# Reading a minibinder's interface with flavodoxin

The starting design is a 74-residue helical minibinder that lies against a helix and several neighboring loops of its target, a flavodoxin from Bacteroidota. Every structure and every shift in binding described here comes from computation, not measurement.

Target sequence: MKTAIIFSSKHGTTEKVAGILAENLGKENISLINLKKDKNPDLNAYDSVILGTAIYAGNPIKNIKSFALKNESNLKNKKVGLFICGMDPGKEKQEEQMKASFPDSLMQQAKTKHYLGGEFIFEDMNFFERFIIKKISKAEKSISLIHHENIKKFVEEFKDEENPVET

Starting design: MKKPIIDEEEFERMLRRVAREQSEEALDRFLEFLSQYEPEAVREAAYRFQSLVPPEDDEGMLIARILEIIVAFV

The two are predicted to dock like this:
């Protein structure tokens, strides 16, 4: 079974999370596809698709939603997982962002959908931005708020139809 | 006792001052202002300003970053 993890990101955090998902799912049948670099991947090559996007300035990046709408009929016949990366701690806001990132049809179809967190990467910040985050968070270096529990749930749910207890 | 309703005009004024001046003094005054309010009130104000302030220039981009940090840690 071949799986594509198709993601859209301005920075490396969503790509990093997609890589963690690939490691946990088994890399030998996983293709990591950055939609900003490959705008029209061939979905016919894959039995399963994971779509992921980032939250930027409080709002989802539109590329993944547009791609999903364009390919809605092709995705209908596949196993689908959905994730977003962002830094918001509130469950209601996370749910709003999730709904805004994907078509309603995929939100209903998906085997798993989770908010997987993100990072503040100091190398992407100027001096004053680093000063602000150090002052507020007390961190001395880049901050990872990746939700490893949710990644574990994502992987378990995405594999669930294999029925590990069917004997 | 922390206040449940934030003064949004003062929030915006101080936030823009932090982004414009880029100084420890402006930031410290802003953080002291925020400390008067319930964390939920601060976070909700930050969410509202995220939707109102498109990051079109360097000041707007810095404001967007500050708001992201506030919603993540406050």
């Amino acid at each position: 079974m071949k799986t594509a993890i198709i993601f859209s990101s301005k920075h490396g955090t969503t790509e990093k999370v997609a890589g963690i998902l690939a490691e946990n799912l088994g890399k030998e049948n996983i293709s990591l596809i950055n939609l900003k670099k490959d705008k029209n991947p061939d979905l016919n090559a894959y039995d399963s698709v994971i779509l992921g996007t980032a939250i930027y300035a409080g709002n989802p990046i539109k590329n993944i939603k547009s791609f999903a709408l364009k390919n809605e009929s092709n995705l209908k016949n596949k196993k689908v997982g959905l994730f977003i990366c962002g830094m918001d701690p509130g469950k209601e806001k996370q749910e709003e962002q999730m709904k805004a990132s994907f078509p309603d049809s995929l939100m209903q179809q998906a085997k798993t959908k989770h908010y997987l967190g993100g990072e503040f990467i100091f190398e992407d910040m100027n001096f004053f931005e680093r000063f602000i985050i150090k002052k507020i968070s007390k961190a001395e270096k880049s901050i990872s708020l990746i939700h490893h529990e949710n990644i574990k749930k994502f992987v378990e749910e995405f594999k669930d139809e294999e029925n590990p207890v069917e004997t | 006792m922390k206040k449940p309703i934030i003064d949004e005009e003062e929030f915006e004024r101080m936030l823009r001052r932090v982004a414009r001046e880029q100084s420890e003094e402006a930031l410290d005054r802003f953080l002291e202002f925020l400390s008067q309010y319930e964390p939920e009130a601060v976070r909700e104000a930050a969410y509202r300003f995220q939707s109102l302030v498109p990051p079109e220039d360097d000041e707007g981009m810095l404001i967007a970053r500050i708001l992201e940090i506030i919603v993540a840690f406050v």

The binder's fourth helix sets Ile69, Ala72 and Phe73 against a hydrophobic patch around target Phe120. Its second helix runs along target Phe131, Lys135 and Ile136, while its third reaches target Ala57 and Asp88. Each candidate makes changes to the parent, the best binder so far.

## The hydrophobic patch and its borders

Binder Gln22 rests on target Phe128, Ser23 grazes it, and Ile69 nestles among target Phe120, Ile132, Ile133 and Ile136. What would you expect Gln22Phe + Ser23Met + Ile69Met to do to binding, if anything?

It is predicted to weaken it greatly. Met23 gains three target phenylalanines, but Phe22 has no steady partner, and Met69 trades target Ile132 and Ile136 for Met125 and Glu129. Binder Val18, Leu31 and Leu62 lose contacts too, suggesting that the new side chains disturb the overall fit.

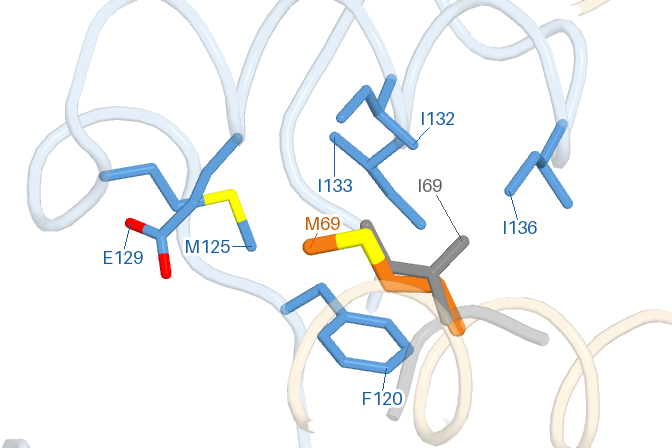
Ile69Met near target Phe120, Ile132, Ile133 and Ile136, with the old side chain gray, the new one orange and target residues blue. Here and below, any dashes link polar atoms that lie close in one sampled model; the discussion ignores those that don't recur across predictions.

Binder Tyr47 hydrogen-bonds to target Asp88 and leans on Lys93, Leu62 meets target Phe128, and Ala64 brushes target Ala57. What is the binding outcome of Tyr47Asn + Leu62Ile + Ala64Asn?

No meaningful shift is predicted, so the parent stays. Asn47 keeps the hydrogen bond, Ile62 keeps target Phe128, and Asn64 settles against target Ala57. Preserving those roles may be enough.

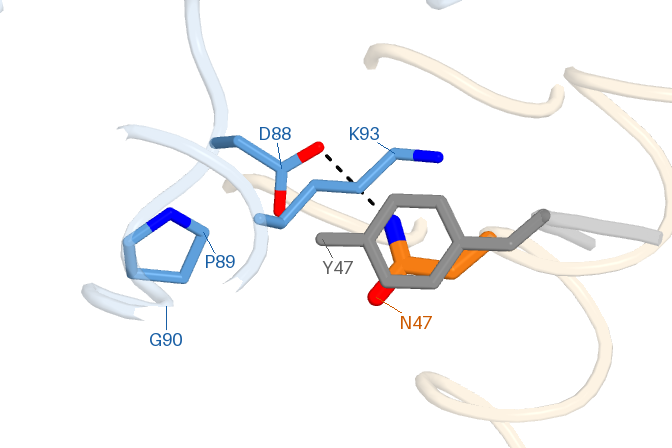
Tyr47Asn beside target Asp88 and Lys93.

Binder Phe73 touches target Phe120, Ile133, Ser137, Ile143 and Leu145. Is the Phe73Pro candidate worse at binding than the parent?

Yes, far worse in the prediction, which cannot place it reliably on the target. Proline removes the large ring and lacks a backbone hydrogen-bond donor, so it probably both empties the pocket and unsettles the helix end.

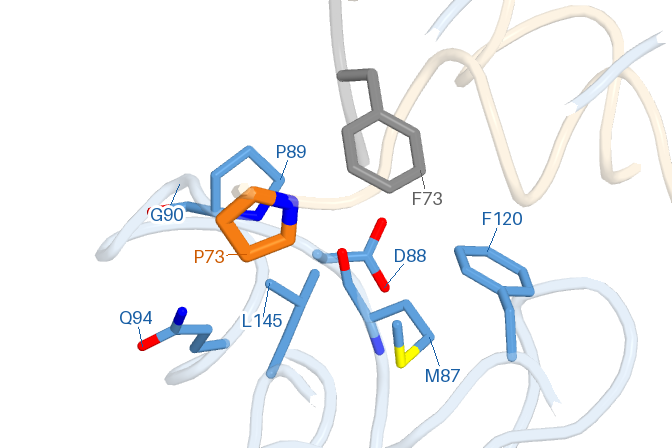
Phe73Pro, laid onto the parent's pose, with target Met87, Phe120 and Leu145.

Return to binder Ser23 and Leu62, both by target Phe128, and Tyr47 at target Asp88. Does Ser23Met + Tyr47His + Leu62His make the binder less effective?

Yes, it is modelled as much less effective, with no trustworthy arrangement to inspect. A polar histidine may suit target Phe128 poorly, but any of the three changes could be responsible.

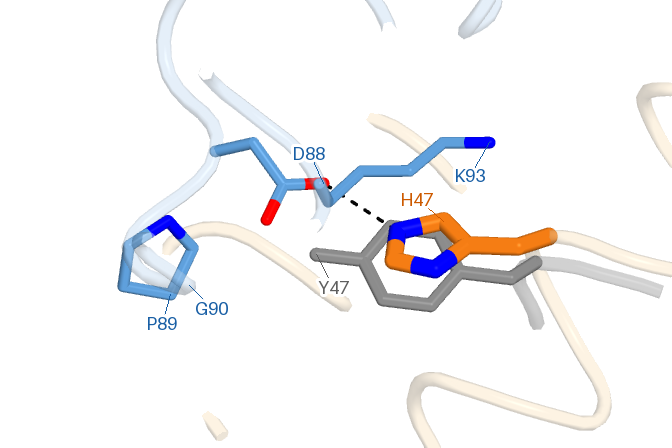
Tyr47His with target Asp88, Pro89 and Lys93.

## Around the target's Ala57 loop

Binder Ala64 only skims target Ala57. What does Ala64Ser do to affinity?

It leaves predicted affinity about the same. Ser64 skims target Tyr56 instead, and a small side chain at this edge seems to matter little.

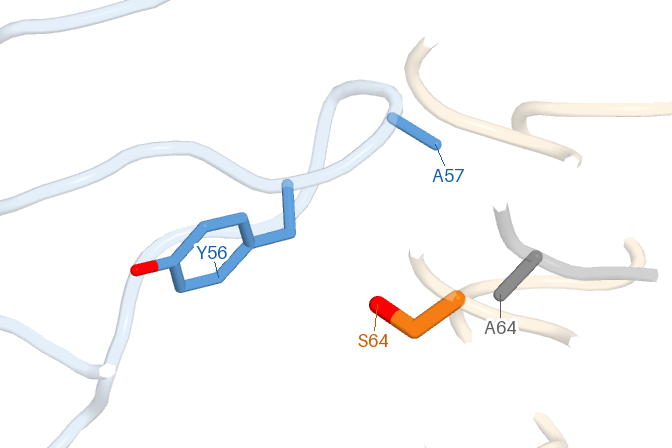
Ala64Ser next to target Tyr56 and Ala57.

Binder Gln50 lies against that same target Ala57. What would you expect from Gln50Trp?

Probably nothing, according to the prediction. Trp50 keeps the contact and adds a hydrogen bond to the backbone of target Ala57. An extra bond need not pay, perhaps because it only replaces one to water, and the parent is retained.

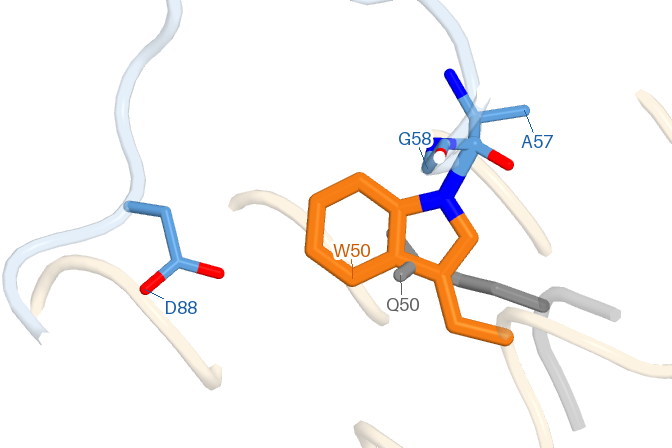
Gln50Trp with target Ala57, Gly58 and Asp88.

## The Phe120 pocket and the Asp88 loop

Binder Leu31 covers target Ile136, Arg43 just reaches target Pro89, and Phe73 occupies the pocket by target Phe120. How does binding respond to Leu31Ala + Arg43Asp + Phe73His?

A large reduction is predicted, and the binder's placement becomes uncertain. Shrinking one hydrophobic side chain and making another polar plausibly costs packing, while Asp43 brings negative charge toward the loop carrying target Asp88. Their shares cannot be separated.

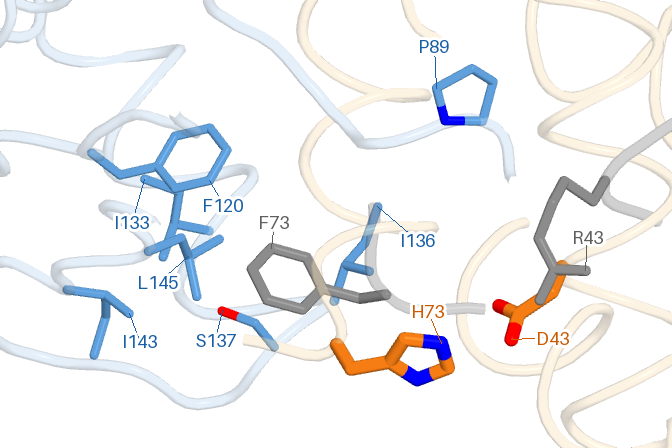
Phe73His and Arg43Asp with target Pro89, Phe120, Ile133 and Ile143.

Binder Glu24 touches target Phe131 and forms a salt bridge with Lys135, Arg43 grazes target Pro89, and Glu68 lies on target Phe120. Is Glu24Tyr + Arg43Phe + Glu68Tyr worse than the parent?

Yes, it is computed to be far worse, with no dependable bound structure. Three rigid rings may be hard to accommodate, though there are no contacts to confirm this.

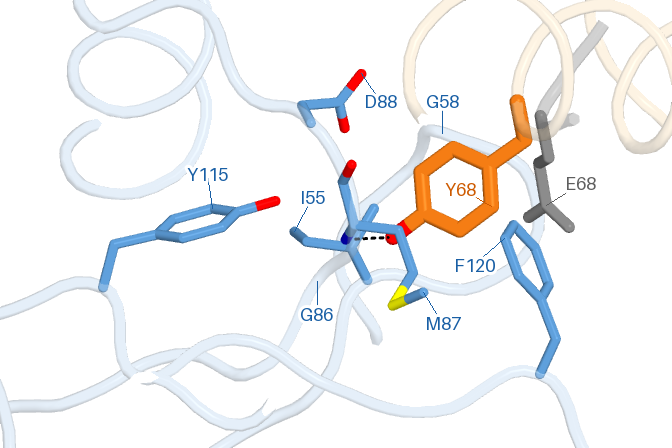
Glu68Tyr among target Met87, Asp88, Tyr115 and Phe120.

Binder Tyr47 touches both an acid and a base, target Asp88 and Lys93. Does Tyr47Arg alone make the binder less effective?

Yes, predicted binding is plainly weaker. Rather than pairing with target Asp88, Arg47 hydrogen-bonds to the backbone of Pro89 and gives up the tyrosine's contacts. The tolerated Asn47 kept its bond to target Asp88, so that bond may matter more than the ring.

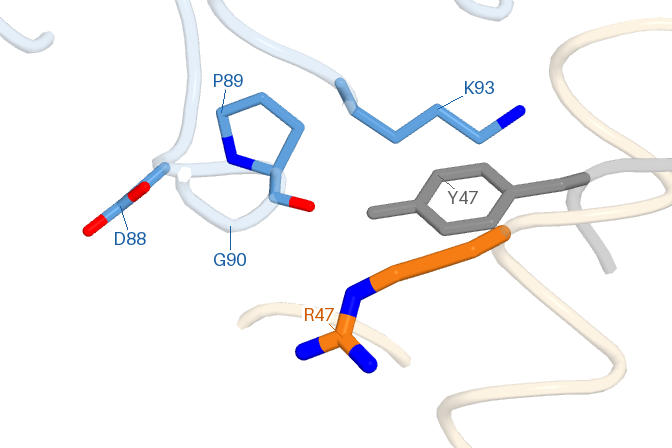
Tyr47Arg near target Asp88, Pro89 and Lys93.

Binder Val18 touches target Phe128, Arg65 meets target Met125 and forms a salt bridge with Glu129, and Phe73 sits in its pocket. What does Val18Leu + Arg65Asn + Phe73His do to affinity?

It lowers predicted affinity sharply. Leu18 keeps its contact, and Asn65 hydrogen-bonds to target Tyr56 and Glu129. His73 holds target Phe120 and Ser137 and gains Ile136, but loses Ile133, Ile143 and Leu145. That lost hydrophobic packing is a likely cause, though it is not isolated here.

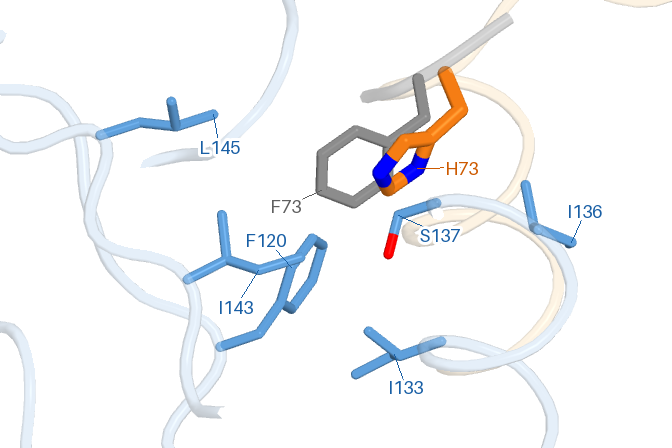
Phe73His with target Phe120, Ile133, Ile136, Ile143 and Leu145.

## The rim of the interface

Binder Val71 makes only glancing contact with target Met87, Asp88 and Pro89. What would you expect Val71Leu to do?

It is predicted to strengthen binding, and this candidate becomes the parent. Leu71 still only brushes target Asp88 and Pro89, although binder Glu68 now reaches target Met87. Leucine favors helices more than valine does and may steady the fourth helix, but its own contacts do not explain the gain.

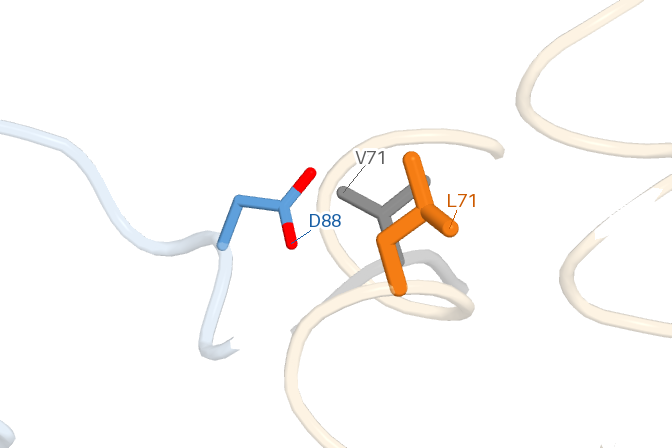
Val71Leu beside target Asp88.

Binder Gln22 rests on target Phe128, Glu24 touches target Phe131 and pairs with Lys135, and Arg65 pairs with target Glu129. What is the outcome of Gln22Arg + Glu24Gln + Arg65Leu?

An improvement is predicted, and all three changes join Leu71 in the new parent. Arg22, Gln24 and Leu65 still touch target Phe128, Phe131 and Glu129, respectively, yet both salt bridges are gone and binder Ile69 loses target Ile132. Exposed salt bridges often contribute little, and leucine may suit the helix, but no single change can take the credit.

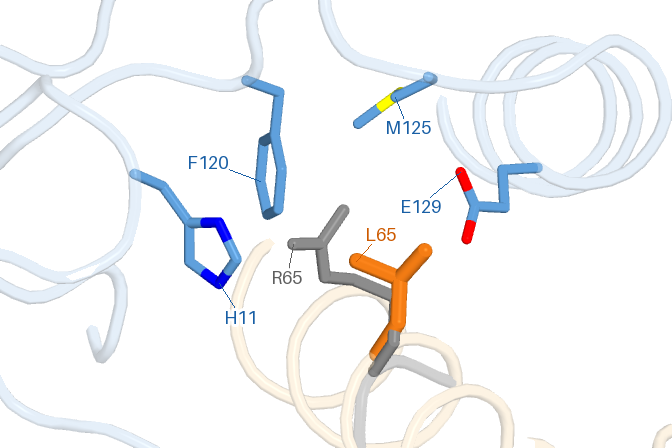
Arg65Leu with target Phe120, Met125 and Glu129.

Binder Leu52 and Pro54 have no lasting target contact, and Leu71 brushes target Asp88 and Pro89. Is Leu52Asp + Pro54Asp + Leu71Val worse than this parent?

Yes, it is modelled as worse and is set aside. Neither aspartate engages the target, and Val71 stays peripheral. Binder Pro55 loses target Ala57, and Phe73 loses target Ile133. Undoing the helpful leucine probably contributes, and the aspartates may disturb the binder's own structure.

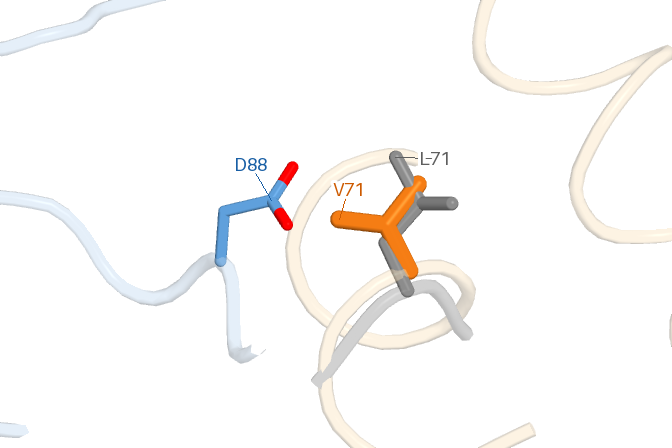
Leu71Val beside target Asp88.

## The fourth helix and the target's isoleucines

Binder Ile69 contacts target Phe120, Ile133 and Ile136, Ile70 grazes target Ile136, and Phe73 meets target Phe120, Ile133, Ser137 and Ile143. Does Ile69Met + Ile70Trp + Phe73Met make the binder less effective?

Yes, by a wide margin in the prediction. Met69 keeps the same partners and Trp70 remains marginal, but Met73 loses target Phe120 and Ile133. Being hydrophobic seems insufficient here, since a flexible chain may not fill the space that a ring does.

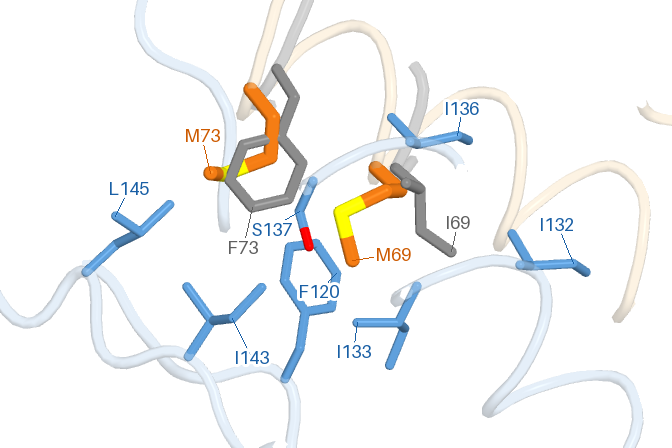
Ile69Met and Phe73Met among target Phe120, Ile133, Ile136 and Ile143.

Binder Gln24 touches target Phe131, Leu27 spans target Phe131, Ile132 and Lys135, and Ile69 sits in the hydrophobic patch. What does Gln24Val + Leu27Ile + Ile69Met do to affinity?

It lowers predicted affinity greatly. Val24 and Ile27 touch only target Phe131, and although Met69 adds target Ile132, binder Leu31 and Glu68 lose their contacts. Two β-branched residues may strain the second helix. Every candidate with Met69 fares badly, but it is never tried alone.

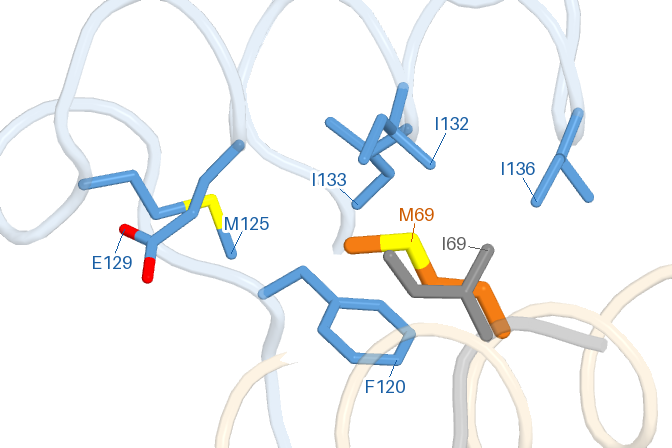
Ile69Met with target Phe120, Ile132, Ile133 and Ile136.

## What this flavodoxin surface asks for

The best design carries Gln22Arg + Glu24Gln + Arg65Leu + Val71Leu. It is predicted to bind better than the starting design, with a confidently modelled interface.

Final design: MKKPIIDEEEFERMLRRVARERSQEALDRFLEFLSQYEPEAVREAAYRFQSLVPPEDDEGMLIALILEIILAFV

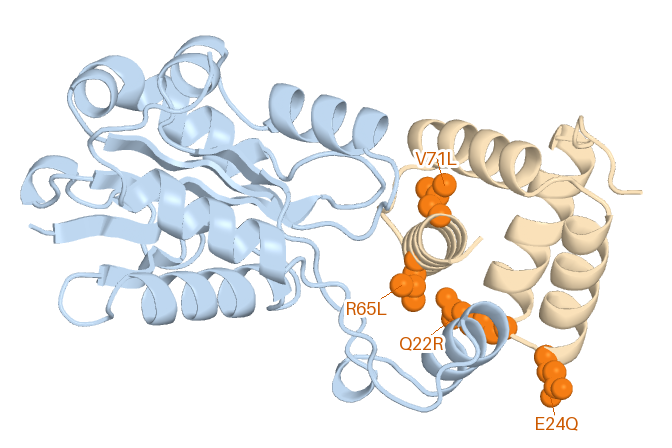
The whole final complex, with the target pale blue, the binder pale orange and side chains that differ from the start as orange spheres.

The predictions favor a closely fitted hydrophobic center: phenylalanine at binder position 73 and isoleucine at 69, both against target Phe120 and Ile133. Leucines at binder 27 and 31 cover target Phe131, Ile132 and Ile136, while aliphatic side chains at binder 18 and 62 meet target Phe128.

At the edges, they favor a neutral hydrogen-bonding residue at binder 47 for target Asp88, and leucine over valine at binder 71. Arg22, Gln24 and Leu65 are favored as a set, so the starting salt bridges from binder 24 and 65 appear dispensable, while binder Asp28 still pairs with target Lys135. Binder positions 50 and 64 tolerate the changes tried without gain.

The predictions argue against proline at binder 73 and arginine at 47. Less directly, since these come only in combinations, they discourage histidine or methionine at 73, methionine at 69, and crowding the rim with new aromatic rings.